# Two Helices Against a Basic Groove: A Substitution Walk-Through

## The two chains

The target was a DUF2087 domain-containing protein from *Cohnella*, possibly one domain of a longer chain. The binder was a 77-residue minibinder.

Target sequence: MNKFEERFPVTDRERSDLIQRFFPKGPDGPLSHIPKKEKRKLVVLRHLADTFEPGKRYTEKEVNEALKARFEDHATLRRNLIDYRFMDREPNGSHYWLRTTDAAERGEPERG

Starting binder sequence: SEEYEAEIEALKQELIQLIAEARSPKQMTLMQQLYEDFVDFIEANAGELSEKEIVEKYKAFVPFMKKFAEEYNAAHQ

Predicted starting complex, target first:
């Protein structure tokens, strides 16, 4: 769970309800809408991010093809996955990958 | 109560099914936006609404959504 998700805790029931609502044809189907509210958006983005393989590097084209199958505005989804720290990329945008756990940001004691 | 919660859940599943039956991505998006606005209304008024009143709002919203879908389908043959 990343730092944005920690600010918007959800129960397993709330998560399941949101996934059913925004993926009405099933969790592997199309996204009906990018939620406007941050809590809802984070749940949707986590769900999409979890379809990517940990440790694998993707080209931008591979990411676009995966996201295009889910929603027509795949560029917005890709940008959101980066901005909300579900995925990371090289500065030149050539390759993307899932971010690992943000344990240092979430639970590391502060120094000073 | 458990009875009201179960009734709300059944109505939510009916709404999800109506959205899933949308004939196009555009229709699905529009119906989801209407449902999202309805949920926002419920959440904004949760402190003022009893469980029974929330059930009544869901019960009224279902036929509204059914009518929207029927009219949309008639207009976008």
């Amino acid at each position: 769970m990343n730092k944005f998700e920690e600010r918007f805790p959800v129960t397993d029931r709330e998560r399941s309800d949101l996934i059913q609502r925004f993926f009405p044809k099933g969790p592997d189907g199309p996204l009906s809408h990018i939620p406007k509210k941050e809590k809802r958006k984070l749940v949707v983005l986590r769900h999409l991010a979890d379809t990517f393989e940990p440790g694998k590097r993707y080209t931008e084209k591979e990411v676009n093809e995966a996201l295009k199958a889910r929603f027509e505005d795949h560029a917005t989804l890709r940008r959101n996955l980066i901005d909300y720290r579900f995925m990371d990329r090289e500065p030149n945008g050539s390759h993307y990958w899932l971010r690992t756990t943000d344990a240092a940001e979430r639970g590391e004691p502060e120094r000073g | 109560s458990e009875e009201y919660e179960a009734e709300i859940e059944a109505l939510k599943q009916e709404l999800i099914q109506l959205i899933a039956e949308a004939r196009s991505p555009k229709q699905m998006t529009l119906m989801q936006q209407l449902y999202e606005d309805f949920v926002d209304f419920i959440e904004a008024n949760a402190g003022e609404l009893s469980e029974k009143e929330i059930v009544e709002k869901y019960k009224a919203f279902v036929p509204f959504m059914k009518k929207f879908a029927e009219e949309y389908n008639a207009a976008h043959q």

Every structure and every binding outcome below was computed, not measured, and would need experiments to confirm it.

## The site

The target's surface here was rich in positive charge: Arg13, Arg21 and Arg40 on helices, and Lys25, Lys36 and Lys37 in loops. Among them lay greasier residues, Phe22, Pro24 and Pro35, and the polar Ser32 and His33.

The binder met this surface with two helices. On helix 1, Ile16, Ile19 and Ala20 packed around the target's Pro24, Ile16 also reached Gln20 and Arg21, and Gln13 hydrogen-bonded to Gln20. Glu9 sat near the target's Asp17, a pairing of like charges. On helix 2, Met28, Thr29, Gln32 and Gln33 faced the Ser32 and His33 region, Tyr35 and Val39 packed on Arg21, and Glu36, Asp40 and Glu43 formed salt bridges with the basic residues.

The starting design was the first template. Each round's substitutions were made on the template of the moment.

## Round 1: Ala22Trp and Asp40Trp

Ala22, in the loop between the helices, only grazed the target's Lys25. Asp40, on helix 2, made salt bridges with Lys37 and Arg40. Both became tryptophan.

Judged against the template, the double variant's predicted hold on the target was much looser, and the template stayed. The modelling gave no trustworthy placement, so there were no new contacts to read. One likely factor was the loss of a negative charge facing two positive ones, though the loop substitution could have contributed.

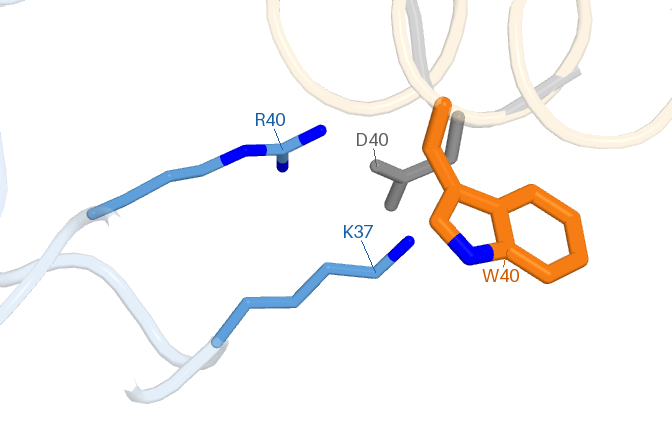
Close-up of Asp40Trp laid onto the earlier design's pose, with the old side chain gray, the new one orange, and the target's Lys37 and Arg40 blue. In every panel, a dashed line is a polar contact in that particular model; the text counts only contacts that most of the models share.

## Round 2: Ile16Met and Glu36Met

Ile16, on helix 1, packed on the target's Gln20, Arg21 and Pro24. Glu36, on helix 2, packed on Phe22 and made a salt bridge with Arg40. Methionine replaced both.

Introducing the pair into the binder was predicted to lower its affinity sharply, and the template was kept. Again the binding pose could not be trusted. Methionine is greasy but uncharged, so it could not replace the salt bridge to Arg40; that may be part of the explanation.

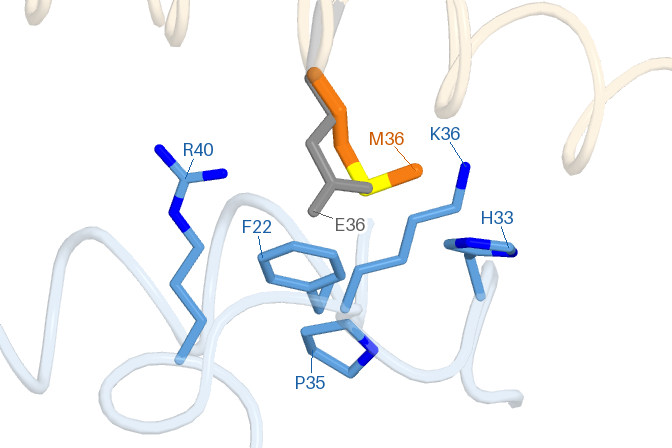
Close-up of Glu36Met laid onto the earlier design's pose, with the target's Phe22, His33, Pro35, Lys36 and Arg40.

## Round 3: Ala22Thr and Glu36Leu

The loop residue Ala22, with its faint touch on Lys25, became threonine. Glu36, with its Phe22 packing and Arg40 salt bridge, became leucine.

Predicted binding decreased by a large margin, leaving the template in place. No reliable pose emerged. Leucine might have suited Phe22, but it has no charge to offer Arg40, which is a plausible reason for the drop.

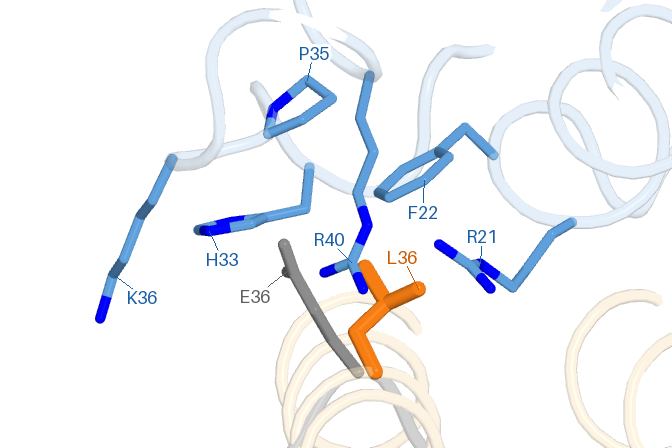
Close-up of Glu36Leu laid onto the earlier design's pose, with the target's Arg21, Phe22, His33, Pro35, Lys36 and Arg40.

## Round 4: Ile16Leu and Glu36Asp

Both substitutions were conservative. Ile16, packed on Gln20, Arg21 and Pro24, became its isomer leucine. Glu36 became aspartate, which keeps the negative charge on a shorter side chain.

With both applied, contact with the target was expected to weaken greatly, and the template did not change. The model could not settle on a pose. Charge alone was evidently not enough to rescue this pair; altered shape or reach may have mattered, but the round could not say at which position.

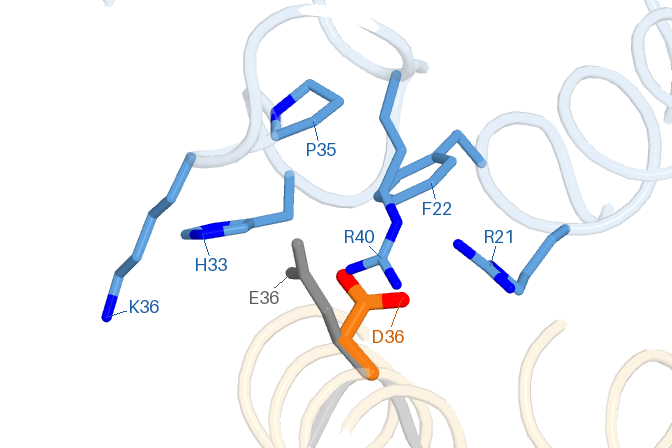
Close-up of Glu36Asp laid onto the earlier design's pose, with the target's Arg21, Phe22, His33, Pro35, Lys36 and Arg40.

## Round 5: Thr29Pro and Glu36Tyr

Thr29, on helix 2, used its side chain to hydrogen-bond to the backbone of the target's Ser32. It became proline. Glu36 became tyrosine, which is large, aromatic and uncharged.

The variant's predicted affinity probably sank far below the template's, so neither substitution was carried forward. No dependable contacts could be listed. Proline fits poorly within a helix, and tyrosine gives up the charge facing Arg40; either could have done the harm.

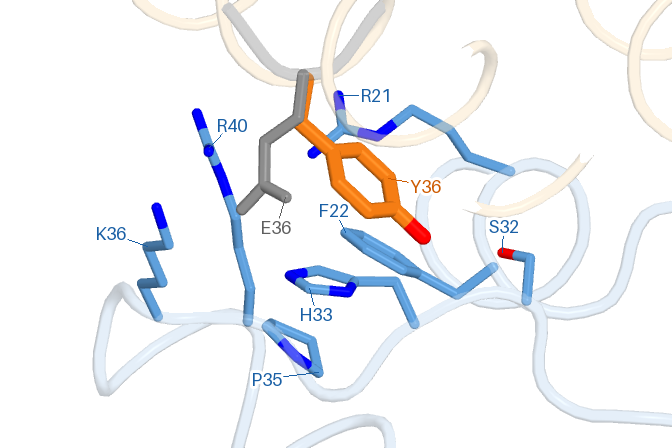
Close-up of Glu36Tyr laid onto the earlier design's pose, with the target's Arg21, Phe22, Ser32, His33, Pro35, Lys36 and Arg40.

## Round 6: Met28Gln and Gln32Ser

Met28, on helix 2, packed on the target's Pro24, Lys25 and Ser32. Gln32, one turn along, packed on Arg21, Phe22, Ser32 and His33 and hydrogen-bonded to Ser32. The first became glutamine, the second the much smaller serine.

Judged against the template, the variant's predicted hold was far firmer. It became the new template, carrying Gln28 and Ser32 forward.

Gln28 kept only its packing on Pro24, while the binder's Ser32 hydrogen-bonded to the target's Ser32 and His33. Glu36 now also packed on and hydrogen-bonded to His33. A small polar residue at 32 may have suited this polar patch better, though the two substitutions were not separated.

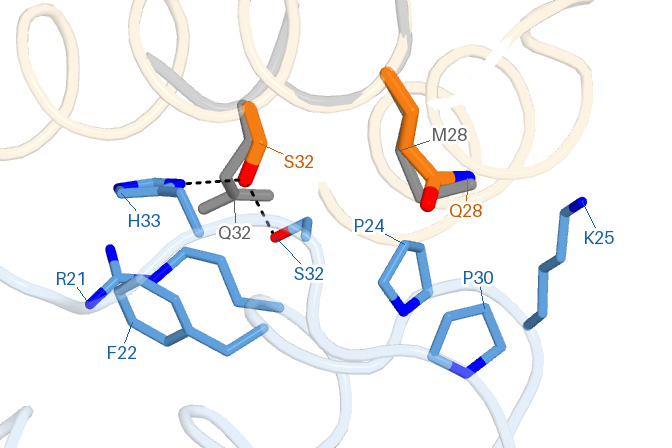
Close-up of Gln32Ser and Met28Gln, with the target's Arg21, Phe22, Pro24, Lys25, Pro30, Ser32 and His33.

## Round 7: Ile16Leu and Glu36Asp

The pair from Round 4 returned on the new template. Ile16 still packed on Gln20, Arg21 and Pro24. Glu36 now touched Phe22 and His33, hydrogen-bonded to His33 and held its salt bridge with Arg40.

Introducing the pair was again predicted to lower affinity by a wide margin, and the template stayed. This time the contacts were visible. Leu16 lost Pro24, whereas Asp36 kept its contacts and even added a salt bridge with Arg21. The lost packing may have counted, but the contacts do not fully explain so large a drop.

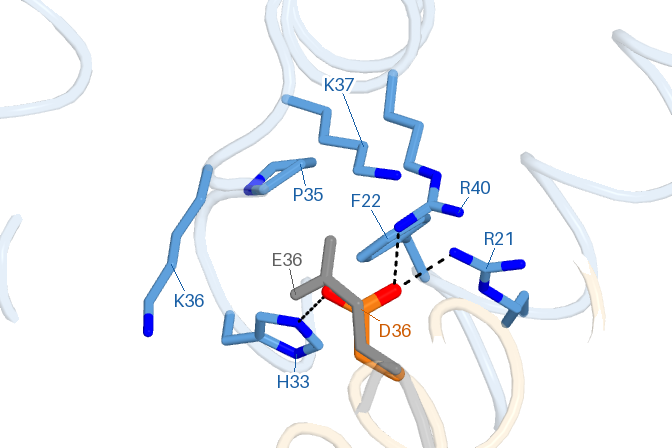
Close-up of Glu36Asp, with the target's Arg21, Phe22, His33, Pro35, Lys36, Lys37 and Arg40.

## Round 8: Ala6Lys and Ile16Ser

Ala6, on helix 1, had no steady contact with the target. Ile16 kept its packing on Gln20, Arg21 and Pro24. They became lysine and serine.

Predicted binding decreased strongly, and the template was retained. Lys6 also found no steady partner. Ser16 exchanged the packing for a hydrogen bond to the backbone of Gln20. Losing greasy surface at 16 is the likelier cause, although an added positive charge near a basic target cannot be excluded.

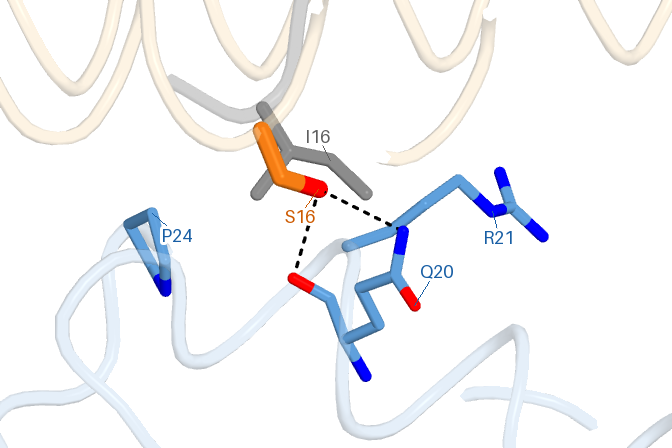
Close-up of Ile16Ser, with the target's Gln20, Arg21 and Pro24.

## Round 9: Thr29Leu and Val39Glu

Thr29 hydrogen-bonded to the backbone of the target's Ser32, and Val39, further along helix 2, packed on Arg21. Leucine and glutamate took their places.

With both applied, contact with the target was expected to weaken plainly, so the template stood. Leu29 packed on His33 and Phe71, and Glu39 gained a salt bridge with Arg21. Gln28, however, moved its packing from Pro24 to Ser32. The new contacts did not make up for what was lost, perhaps including the polar link at 29.

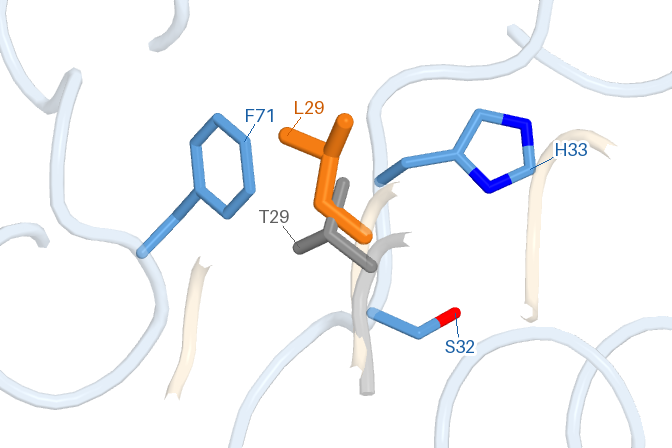
Close-up of Thr29Leu, with the target's Ser32, His33 and Phe71.

## Round 10: Ile19Thr and Glu36Arg

Ile19, on helix 1, packed on Pro24. Glu36 supplied the Arg40 salt bridge and the contacts with Phe22 and His33. Threonine and arginine replaced them.

The variant's affinity was predicted to sink far below the template's, and the template remained. The binder settled into a different pose, in which neither new residue made steady contact. Arginine reversed the charge facing a basic surface, so repulsion is a reasonable suspect.

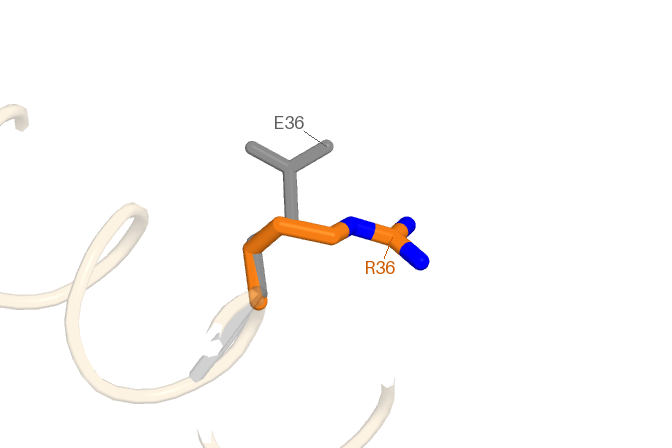
Close-up of Glu36Arg with the old binder laid onto the new pose, where no target residue is close enough to be drawn.

## Round 11: Ile19Ala and Tyr35Asn

Ile19 packed on Pro24, and Tyr35, on helix 2, packed on Arg21. They became alanine and asparagine, both smaller.

Judged against the template, the variant's predicted grip was much looser, and the template was unchanged. Ala19 still reached Pro24, but Asn35 had no steady contact, and the binder's Ser32 lost its hydrogen bond to His33. The missing aromatic surface against Arg21 probably contributed.

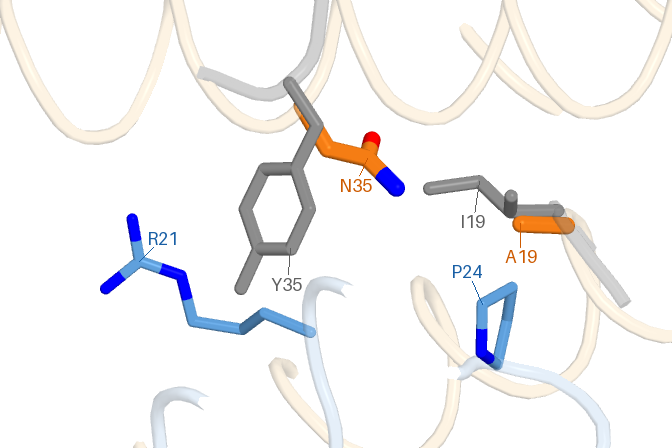
Close-up of Ile19Ala and Tyr35Asn, with the target's Arg21 and Pro24.

## Round 12: Ile19Met and Ala20Val

These helix 1 neighbors both packed on Pro24. Ile19 became methionine, and Ala20 became the bulkier valine.

Introducing them was predicted to lower affinity plainly, so the template held. Both new residues still packed on Pro24, and Glu36 added packing on Arg40. The listed contacts therefore do not explain the loss; a less comfortable fit around Pro24 is only a possibility.

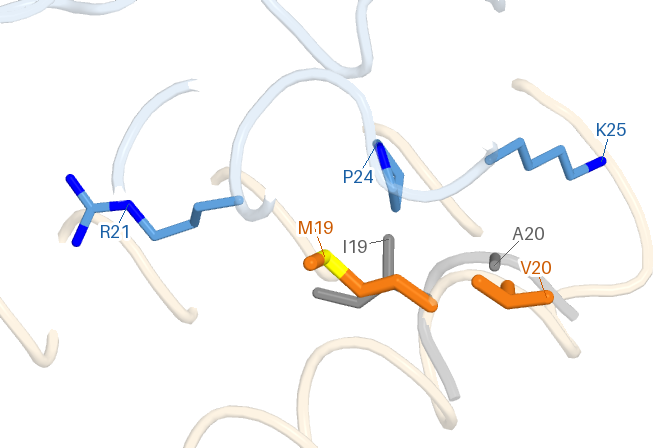
Close-up of Ala20Val and Ile19Met, with the target's Arg21, Pro24 and Lys25.

## Round 13: Gln33His and Val39Ser

Gln33 packed on the target's His33, and Val39 packed on Arg21. They became histidine and serine.

A large decrease in binding was predicted, and the template continued. The binder's new His33 still packed on the target's His33. Ser39 hydrogen-bonded to Arg21 and Arg40, while Glu36 traded its Phe22 packing for Pro35. Less greasy surface at 39 may have cost more than the polar contacts returned.

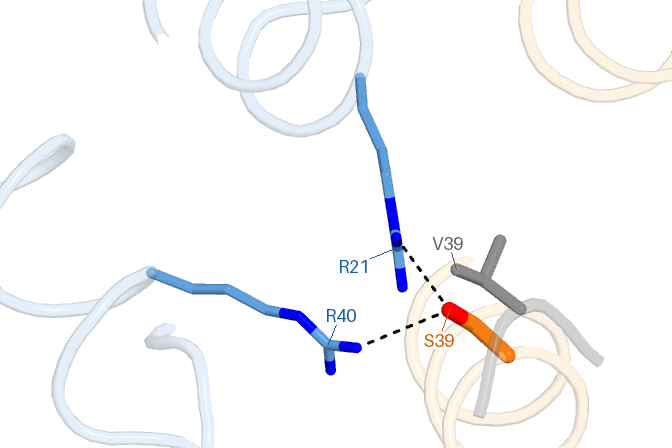
Close-up of Val39Ser, with the target's Arg21 and Arg40.

## Round 14: Thr29Leu and Glu36Thr

Thr29 hydrogen-bonded to the backbone of Ser32. Glu36 held Arg40 and touched Phe22 and His33. They became leucine and threonine.

With both in place, contact with the target was expected to weaken severely, and the template was kept. No credible pose resulted. Threonine is shorter than glutamate and uncharged, which may explain much of the damage, but Leu29 was present too.

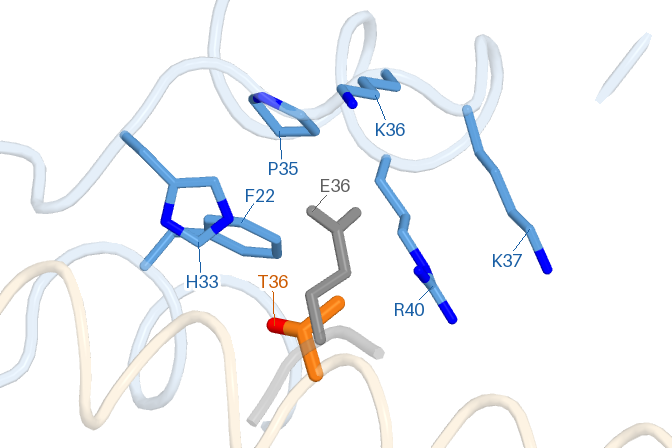
Close-up of Glu36Thr, with the target's Phe22, His33, Pro35, Lys36, Lys37 and Arg40.

## Round 15: Lys12Glu and Glu36Gln

Lys12, on helix 1, brushed against the target's Asp17. Glu36 kept its role beside Arg40. Lys12 became glutamate, and Glu36 became glutamine, similar in size but neutral.

The variant's predicted affinity probably fell far below the template's, so the template persisted. Its placement was too uncertain to interpret. Two charge changes coincided: a negative residue near Asp17 and a lost one near Arg40. Either could have hurt.

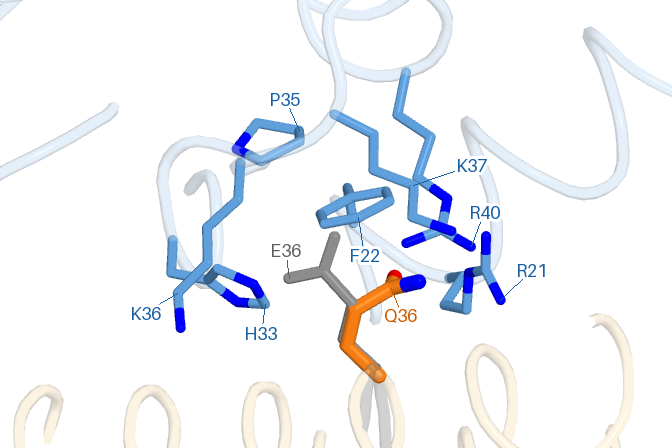
Close-up of Glu36Gln laid onto the earlier design's pose, with the target's Arg21, Phe22, His33, Pro35, Lys36, Lys37 and Arg40.

## Round 16: Gln33Thr and Tyr35Trp

Gln33 packed on the target's His33, and Tyr35 packed on Arg21. They became threonine and tryptophan.

Judged against the template, the variant's predicted hold was neither firmer nor looser to any clear degree, and the template was not replaced. Thr33 made only slight contact with His33, while Trp35 still packed on Arg21. Gln28 gained Ser32, and Glu36 lost Phe22. Keeping an aromatic residue at 35 probably helped preserve binding.

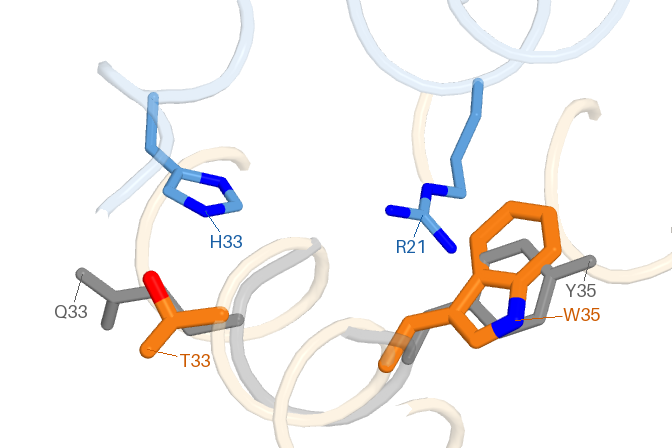
Close-up of Tyr35Trp and Gln33Thr, with the target's Arg21 and His33.

## Round 17: Ile19Val and Ser32Thr

Ile19 packed on Pro24. The binder's Ser32 hydrogen-bonded to the target's Ser32 and His33. Each residue changed by a single methyl group, to valine and threonine.

Introducing the pair was predicted to lower affinity greatly, and the template survived. Val19 kept Pro24. Thr32 packed on Phe22, Ser32 and His33 but hydrogen-bonded only to Ser32, and Glu36 lost its packing on His33. The extra bulk at 32 may have disturbed this polar patch.

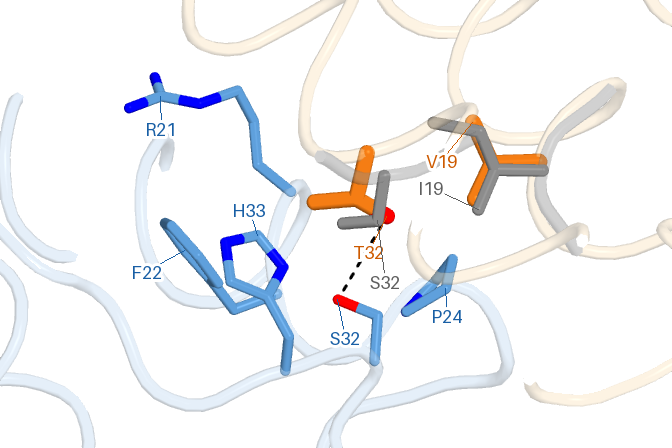
Close-up of Ser32Thr and Ile19Val, with the target's Arg21, Phe22, Pro24, Ser32 and His33.

## Round 18: Gln28Ala and Thr29Ser

Gln28 packed on Pro24, and Thr29 hydrogen-bonded to the backbone of the target's Ser32. They became alanine and serine, both smaller.

Predicted binding increased plainly, and Ala28 and Ser29 joined the template alongside Ser32. Neither new residue did more than skim the target, Ala28 at Ser32 and Ser29 at Ser32 and His33. The binder's Ser32, however, now packed on the target's Ser32 and His33. Smaller neighbors may have allowed a closer fit there, but the pair was not separated.

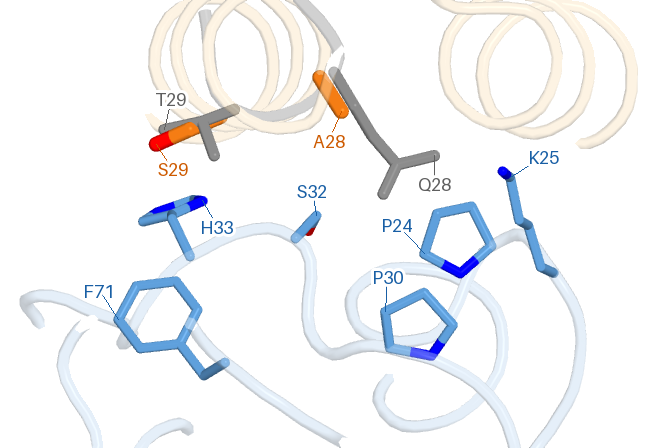
Close-up of Gln28Ala and Thr29Ser, with the target's Pro24, Lys25, Pro30, Ser32, His33 and Phe71.

## The final design

The Round 18 variant was the best overall, with predicted binding far stronger than the starting design's. It differed from the start by Met28Ala, Thr29Ser and Gln32Ser.

Final binder sequence: SEEYEAEIEALKQELIQLIAEARSPKQASLMSQLYEDFVDFIEANAGELSEKEIVEKYKAFVPFMKKFAEEYNAAHQ

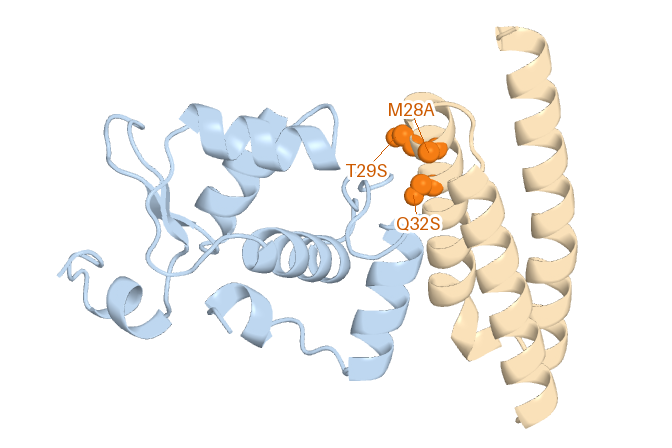
The whole final complex, with the target pale blue, the binder pale orange, and the side chains that differ from the start shown as orange spheres.

## What this target wants from a binder

The predictions favor a negatively charged rim on helix 2. In the final model, Glu36, Asp37, Asp40 and Glu43 formed salt bridges with the target's Lys36, Lys37 and Arg40. Glutamate at 36 looks especially hard to replace: greasy, neutral, positive and even shorter acidic substitutes all accompanied large predicted losses. Each came with a second substitution, so the pattern is suggestive, not proof.

On helix 1, the predictions favor keeping isoleucine at 16 and 19 and alanine at 20, around Pro24. Every variant altered there fared worse, again always in pairs, and sometimes with the Pro24 contact intact.

On helix 2, an aromatic residue at 35 seems to suit Arg21, since tryptophan was tolerated while the variant with asparagine did badly. Valine at 39 also appears worth keeping. Position 33 looks more forgiving, at least toward threonine.

Facing the target's Ser32 and His33, small residues did best: alanine at 28 and serine at 29 and 32. The modelled gains came from pairs, so their separate shares remain unknown. What the predictions advise against is bulk in this stretch, positive charge toward the basic surface, and trading a well-packed residue for a new contact merely because it looks good on paper.